Antibody variants against the molybdopterin synthase sulfur carrier subunit

A C-terminal glycine, the residue that carries sulfur for molybdenum cofactor synthesis, marks this site on the molybdopterin synthase sulfur carrier subunit. The site spans that tail and nearby strand, loop and helix residues, and the binder is an antibody Fv. All structures and outcomes here are computed, and none is measured.

Target sequence: MKTVTIRYFASIREALGTGSESLQTPAATVGALREQLMSRSDAAAQVLAASKAVRMALNQDICDADAVLSNGDEVAFFPPVTGG

Starting design: VH: EVQLVQSGAEVKKPGESLKISCKGSGYTNAIIEDGWVRQMPGKGLEWMGIIYLGSSVTRYSPSFQGQVTISADKSISTAYLQWSSLKASDTAMYYCARHVLDFEDDGEKFYWGQGTLVTVSS VL: QSVLTQPPSVSGAPGQRVTISCTGSSSNIGAGDDVHWYQQLPGTAPKLLIYGNNKRPSGVPDRFSGSKSGTSASLAITGLQSEDEADYYCQSFDDIGDAIVFGGGTKLTVL

Numbering is sequential along each chain. Binder residues are labelled heavy or light, and all other numbered residues belong to the target. Each mutant is built on the best design so far and compared with it.

Heavy p.His99Glu + light p.Ile100Thr likely makes the binder neither tighter nor looser. The glutamate rests against target Val81 as the histidine does, while the threonine only grazes Val81, Thr82 and Gly83. The isoleucine's firmer packing on Val81 and Thr82 appears dispensable in this pairing. The starting design stays.

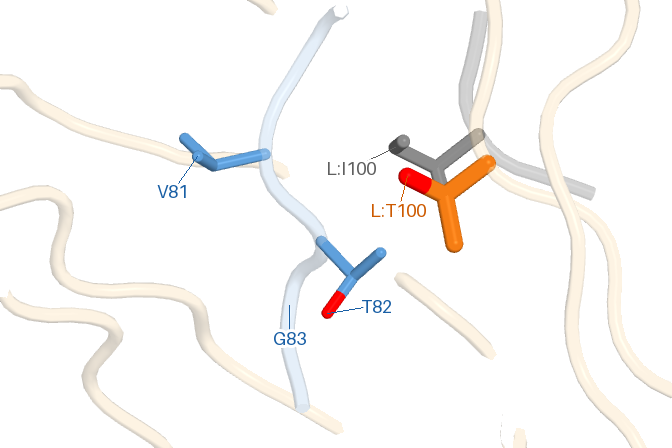
Light p.Ile100Thr beside target Val81, Thr82 and Gly83, with the old side chain gray, the new one orange and target residues blue. Each close-up shows one of several predicted models, with close polar atoms joined by dashes; the text follows the consensus of the predictions, so the two can differ.

The predicted interaction between the target and the heavy p.Asp106Trp mutant is essentially unaffected. Tryptophan gives up a salt bridge to target Arg7, keeps the backbone hydrogen bond to Arg13 and lies across Arg7, Arg13, Gly19 and Ser20. The added packing may offset the lost charge pair. The change is not kept.

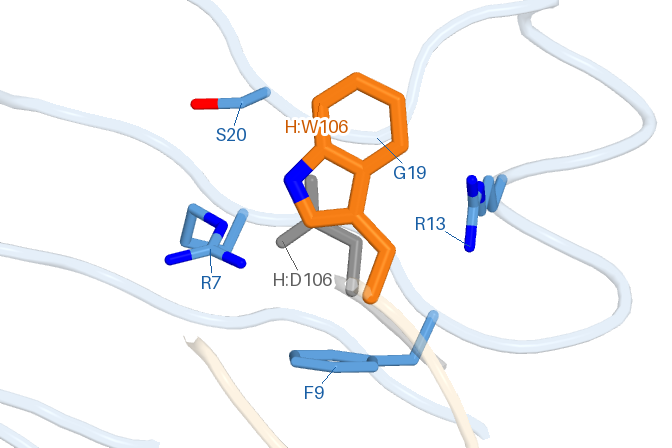
Heavy p.Asp106Trp with target Arg7, Phe9, Arg13, Gly19 and Ser20.

For heavy p.Gly54His + heavy p.Ser55Ile, modelling gives greatly impaired binding. The original residues hardly reach the target, whereas histidine hydrogen-bonds to Asp61 and isoleucine packs against Ile62. However, heavy Asn29, heavy Ala30 and heavy Ile31 all lose their contacts with target Gln60, suggesting that the bulkier pair disturbs the neighbouring loop. Both changes are dropped.

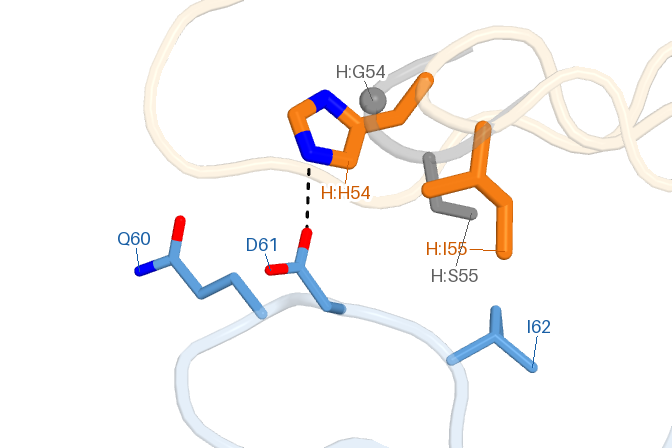
Heavy p.Gly54His + heavy p.Ser55Ile with target Gln60, Asp61 and Ile62.

Heavy p.Tyr52Phe + heavy p.Leu101Ser likely yields a looser binder. Phenylalanine retains target Ile62 and serine retains Phe9, but both positions lose Phe78, and heavy Ala30 loses its backbone hydrogen bond to Gln60. Uncovering the hydrophobic Phe78 ring is a plausible cost, though it cannot be assigned to either change alone. Neither is kept.

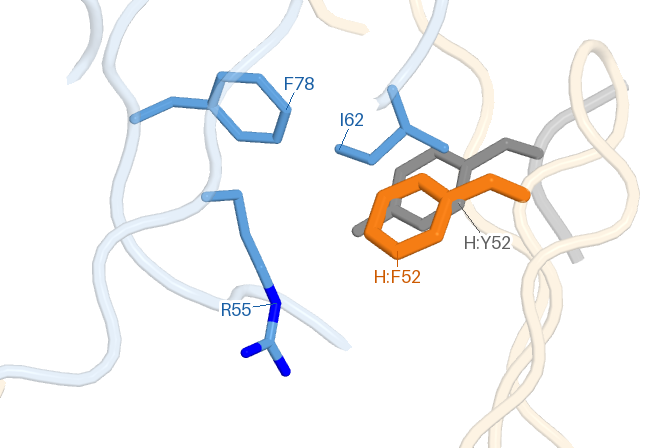
Heavy p.Tyr52Phe with target Arg55, Ile62 and Phe78.

The modelled interaction benefits from heavy p.Ser55Asn. Where serine merely brushes target Asp61 and Ile62, asparagine packs against Asp61 and hydrogen-bonds to the Ile62 backbone. Its amide seems to supply the reach that serine lacks, outweighing a lost salt bridge between light Asp98 and target Arg55. This mutant becomes the best design so far.

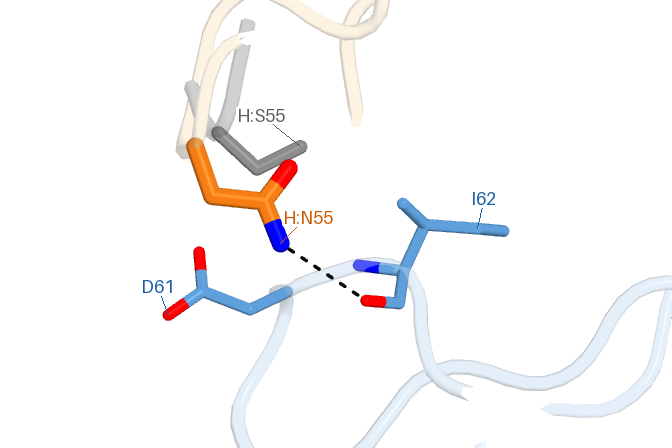
Heavy p.Ser55Asn with target Asp61 and Ile62.

The prediction for light p.Phe93Val + light p.Ile100Ala is improved binding. Valine keeps target Pro80 but releases Ala53, and alanine meets Val81 where isoleucine meets Thr82. Heavy Trp47 and heavy Ile50 gain Gly83, and light Asp34 gains Ser11, while heavy Ala97 loses Gly83 and heavy Phe110 and heavy Trp112 lose Gly84. The smaller side chains may together let the tail settle differently. Both are carried forward.

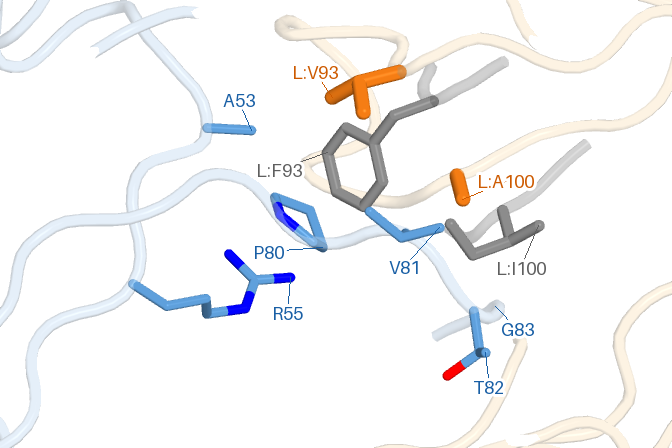
Light p.Phe93Val + light p.Ile100Ala with target Ala53, Arg55 and Pro80 through Gly83.

Heavy p.Asp34Ser + heavy p.Gly54Asn likely makes the binder tighter. Serine, like aspartate, only skims target Thr82. Asparagine packs against Gln60 and hydrogen-bonds to its backbone, contacts that glycine lacks, and heavy Asn55 gains packing on Ile62. The new amide is the more visible explanation, but removing a charge near the tail may also matter. Both changes join the best design so far.

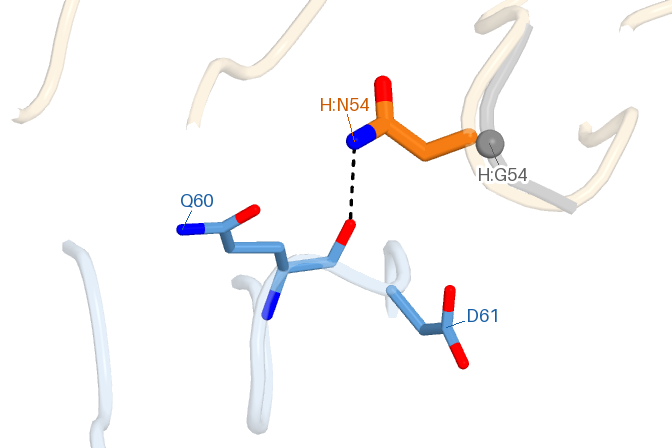
Heavy p.Gly54Asn with target Gln60 and Asp61.

The computed interaction is about the same with light p.Asp33Asn + light p.Asp34Gly. Asparagine replaces the salt bridge to target Lys52 with a hydrogen bond, and glycine loses most of the contact with Ser11. A backbone hydrogen bond from heavy Asp106 to Arg13 and packing of light Asp98 on Ala53 appear and may compensate. The pair is set aside.

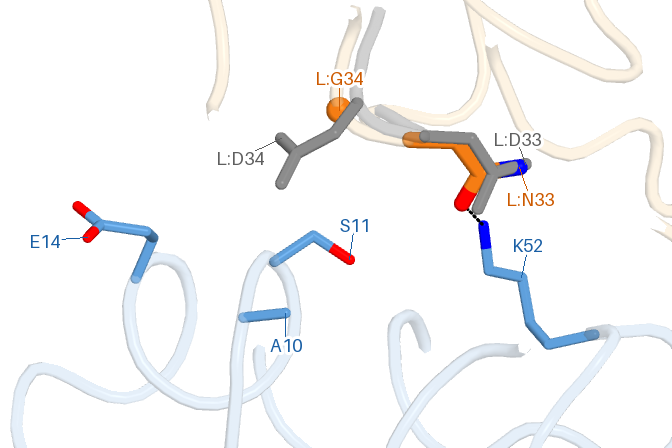
Light p.Asp33Asn + light p.Asp34Gly with target Ala10, Ser11, Glu14 and Lys52.

Modelling of heavy p.Asp106Gly + light p.Gly97Leu indicates essentially unaltered binding. The heavy-chain glycine forfeits salt bridges to target Arg7 and Arg13 and makes a backbone hydrogen bond to Arg13. Light position 97 has no stable target contact with either side chain. The salt bridges seem to contribute little, as is common when water competes for charged groups. Neither change is retained.

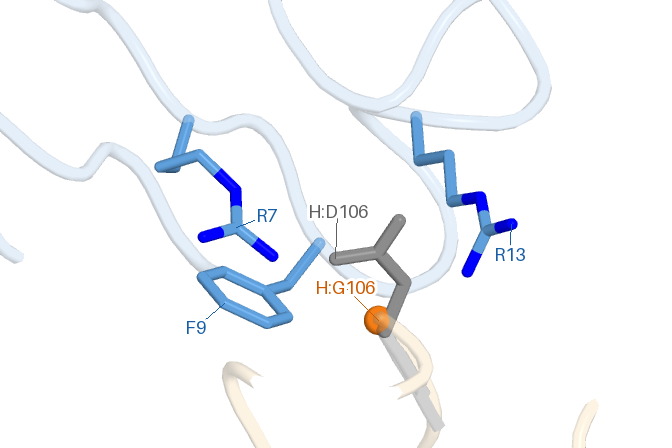
Heavy p.Asp106Gly with target Arg7, Phe9 and Arg13.

Light p.Asp33Asn alone likely leaves the binder neither tighter nor looser. The salt bridge to target Lys52 again becomes a hydrogen bond, this time with no other contact altered. A neutral polar partner appears to serve this lysine about equally well, and the aspartate stays.

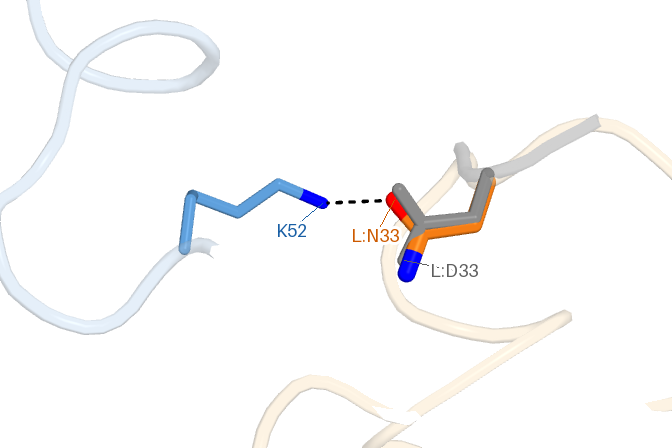
Light p.Asp33Asn with target Lys52.

The predicted interaction suffers with heavy p.Asn55Lys. Lysine still lies against target Asp61 but forms no salt bridge with it, and it loses both the packing on Ile62 and the hydrogen bond to that backbone. Heavy Asn54 also stops packing on Gln60. A short amide apparently fits here better than a long, complementary charge, and asparagine remains.

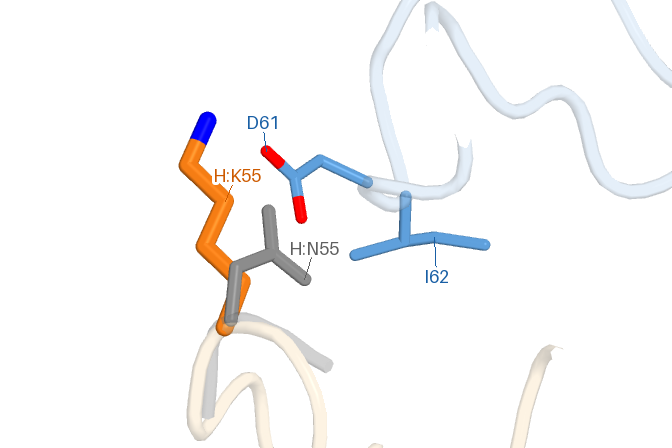
Heavy p.Asn55Lys with target Asp61 and Ile62.

For heavy p.Arg59Gln + light p.Val93Met, the computed result is impaired binding. Glutamine replaces a like-charge approach to target Arg55 with a hydrogen bond and keeps the bond to the Gly84 backbone, while methionine touches Ala53 as well as Pro80. These local contacts look favorable and do not explain the result. The cost may lie with light Asp98, which loses its backbone hydrogen bond to Arg55, or light Ala100, which loses Val81. Both changes are discarded.

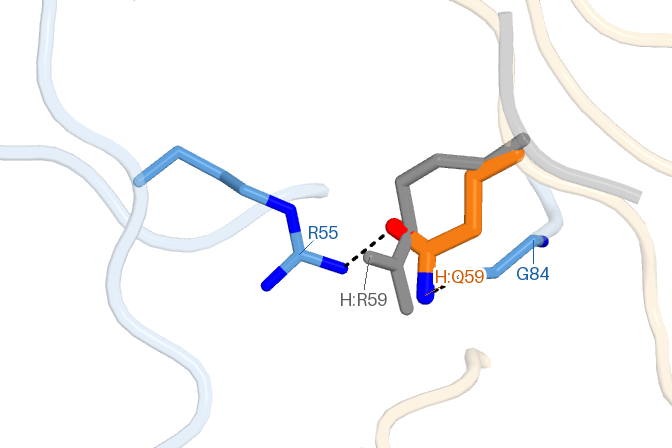
Heavy p.Arg59Gln with target Arg55 and Gly84.

Heavy p.Ile50Thr + light p.Ala100Trp likely makes the binder much looser. Threonine loses the isoleucine's packing on target Thr82 and Gly83, and tryptophan packs against and hydrogen-bonds to Thr82 in place of the alanine's contact with Val81. The binder shifts on the target. Other hydrogen bonds to the tail form, but heavy Glu33 loses its bond to Thr82 and heavy Trp47 leaves Thr82 and Gly83. Crowding, lost hydrophobic support or both may be responsible, and the pair is dropped.

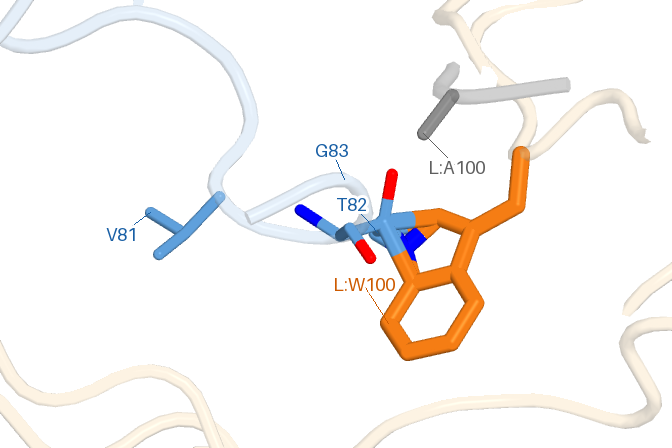
Light p.Ala100Trp with target Val81, Thr82 and Gly83.

The modelled interaction is largely unaffected by heavy p.Phe103Leu. Leucine preserves the backbone hydrogen bond to target Arg7 and the packing on Arg7, Phe9 and Gln60, though it no longer reaches Glu74. Contacts elsewhere are both gained and lost. A sizeable hydrophobic side chain seems sufficient without an aromatic ring. Phenylalanine stays in place.

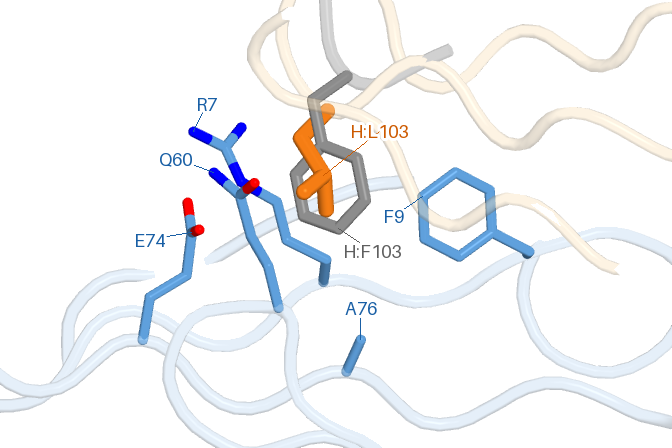
Heavy p.Phe103Leu with target Arg7, Phe9, Gln60, Glu74 and Ala76.

The prediction for heavy p.Asn55Tyr + light p.Asp98Glu is severely impaired binding. Tyrosine covers target Asp61 and Ile62 but lacks the hydrogen bond to the Ile62 backbone, and heavy Asn54 loses its packing on Gln60, both as with lysine. Glutamate gains Ala53 and keeps the backbone hydrogen bond to Arg55, but loses the salt bridge. Either change could contribute, and neither is kept.

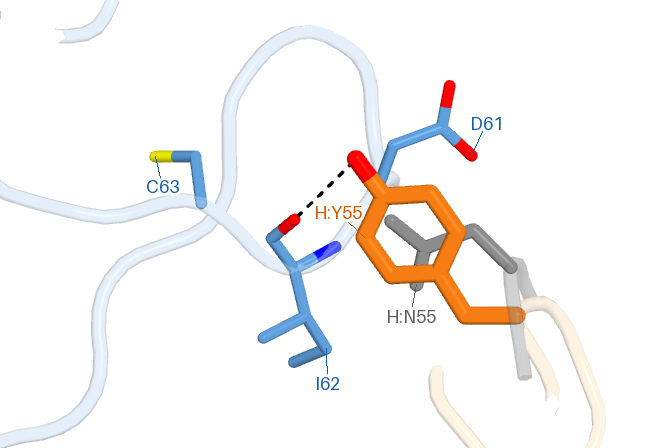
Heavy p.Asn55Tyr with target Asp61, Ile62 and Cys63.

The best design overall carries heavy p.Asp34Ser + heavy p.Gly54Asn + heavy p.Ser55Asn + light p.Phe93Val + light p.Ile100Ala. It is predicted to bind far better than the starting design, and its interface is modelled with confidence.

Final design: VH: EVQLVQSGAEVKKPGESLKISCKGSGYTNAIIESGWVRQMPGKGLEWMGIIYLNNSVTRYSPSFQGQVTISADKSISTAYLQWSSLKASDTAMYYCARHVLDFEDDGEKFYWGQGTLVTVSS VL: QSVLTQPPSVSGAPGQRVTISCTGSSSNIGAGDDVHWYQQLPGTAPKLLIYGNNKRPSGVPDRFSGSKSGTSASLAITGLQSEDEADYYCQSVDDIGDAAVFGGGTKLTVL

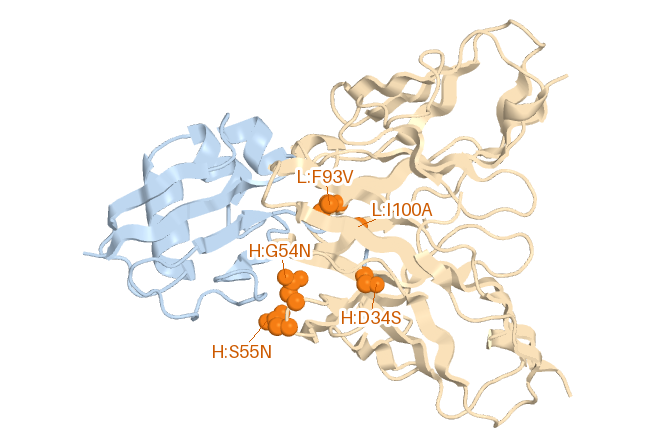
The final complex, with the target pale blue, the binder pale orange and side chains that differ from the start as orange spheres.

The predictions favor short amides facing the target backbone from Gln60 to Ile62. Heavy Asn55 has the clearest support, because single changes isolate it, while heavy Asn54 is supported only together with heavy Ser34. Along the tail, they favor the small pair light Val93 and light Ala100 against Pro80 and Val81, with heavy Trp47 and heavy Ile50 packing on Thr82 and Gly83 and heavy Glu33 supplying hydrogen bonds. Target Phe9 and Phe78 appear to need hydrophobic cover, provided by heavy positions 31, 52, 101 and 103. Acidic light-chain residues face Lys52 and Arg55, although the charge at light position 33 seems optional, as does that at heavy position 106.

The predictions disfavor lysine at heavy position 55. On the less certain evidence of paired changes, they also argue against bulky residues at heavy positions 54 and 55, larger side chains at light positions 93 and 100, and changes that uncover target Phe78 or disturb the contacts between light Asp98 and target Arg55.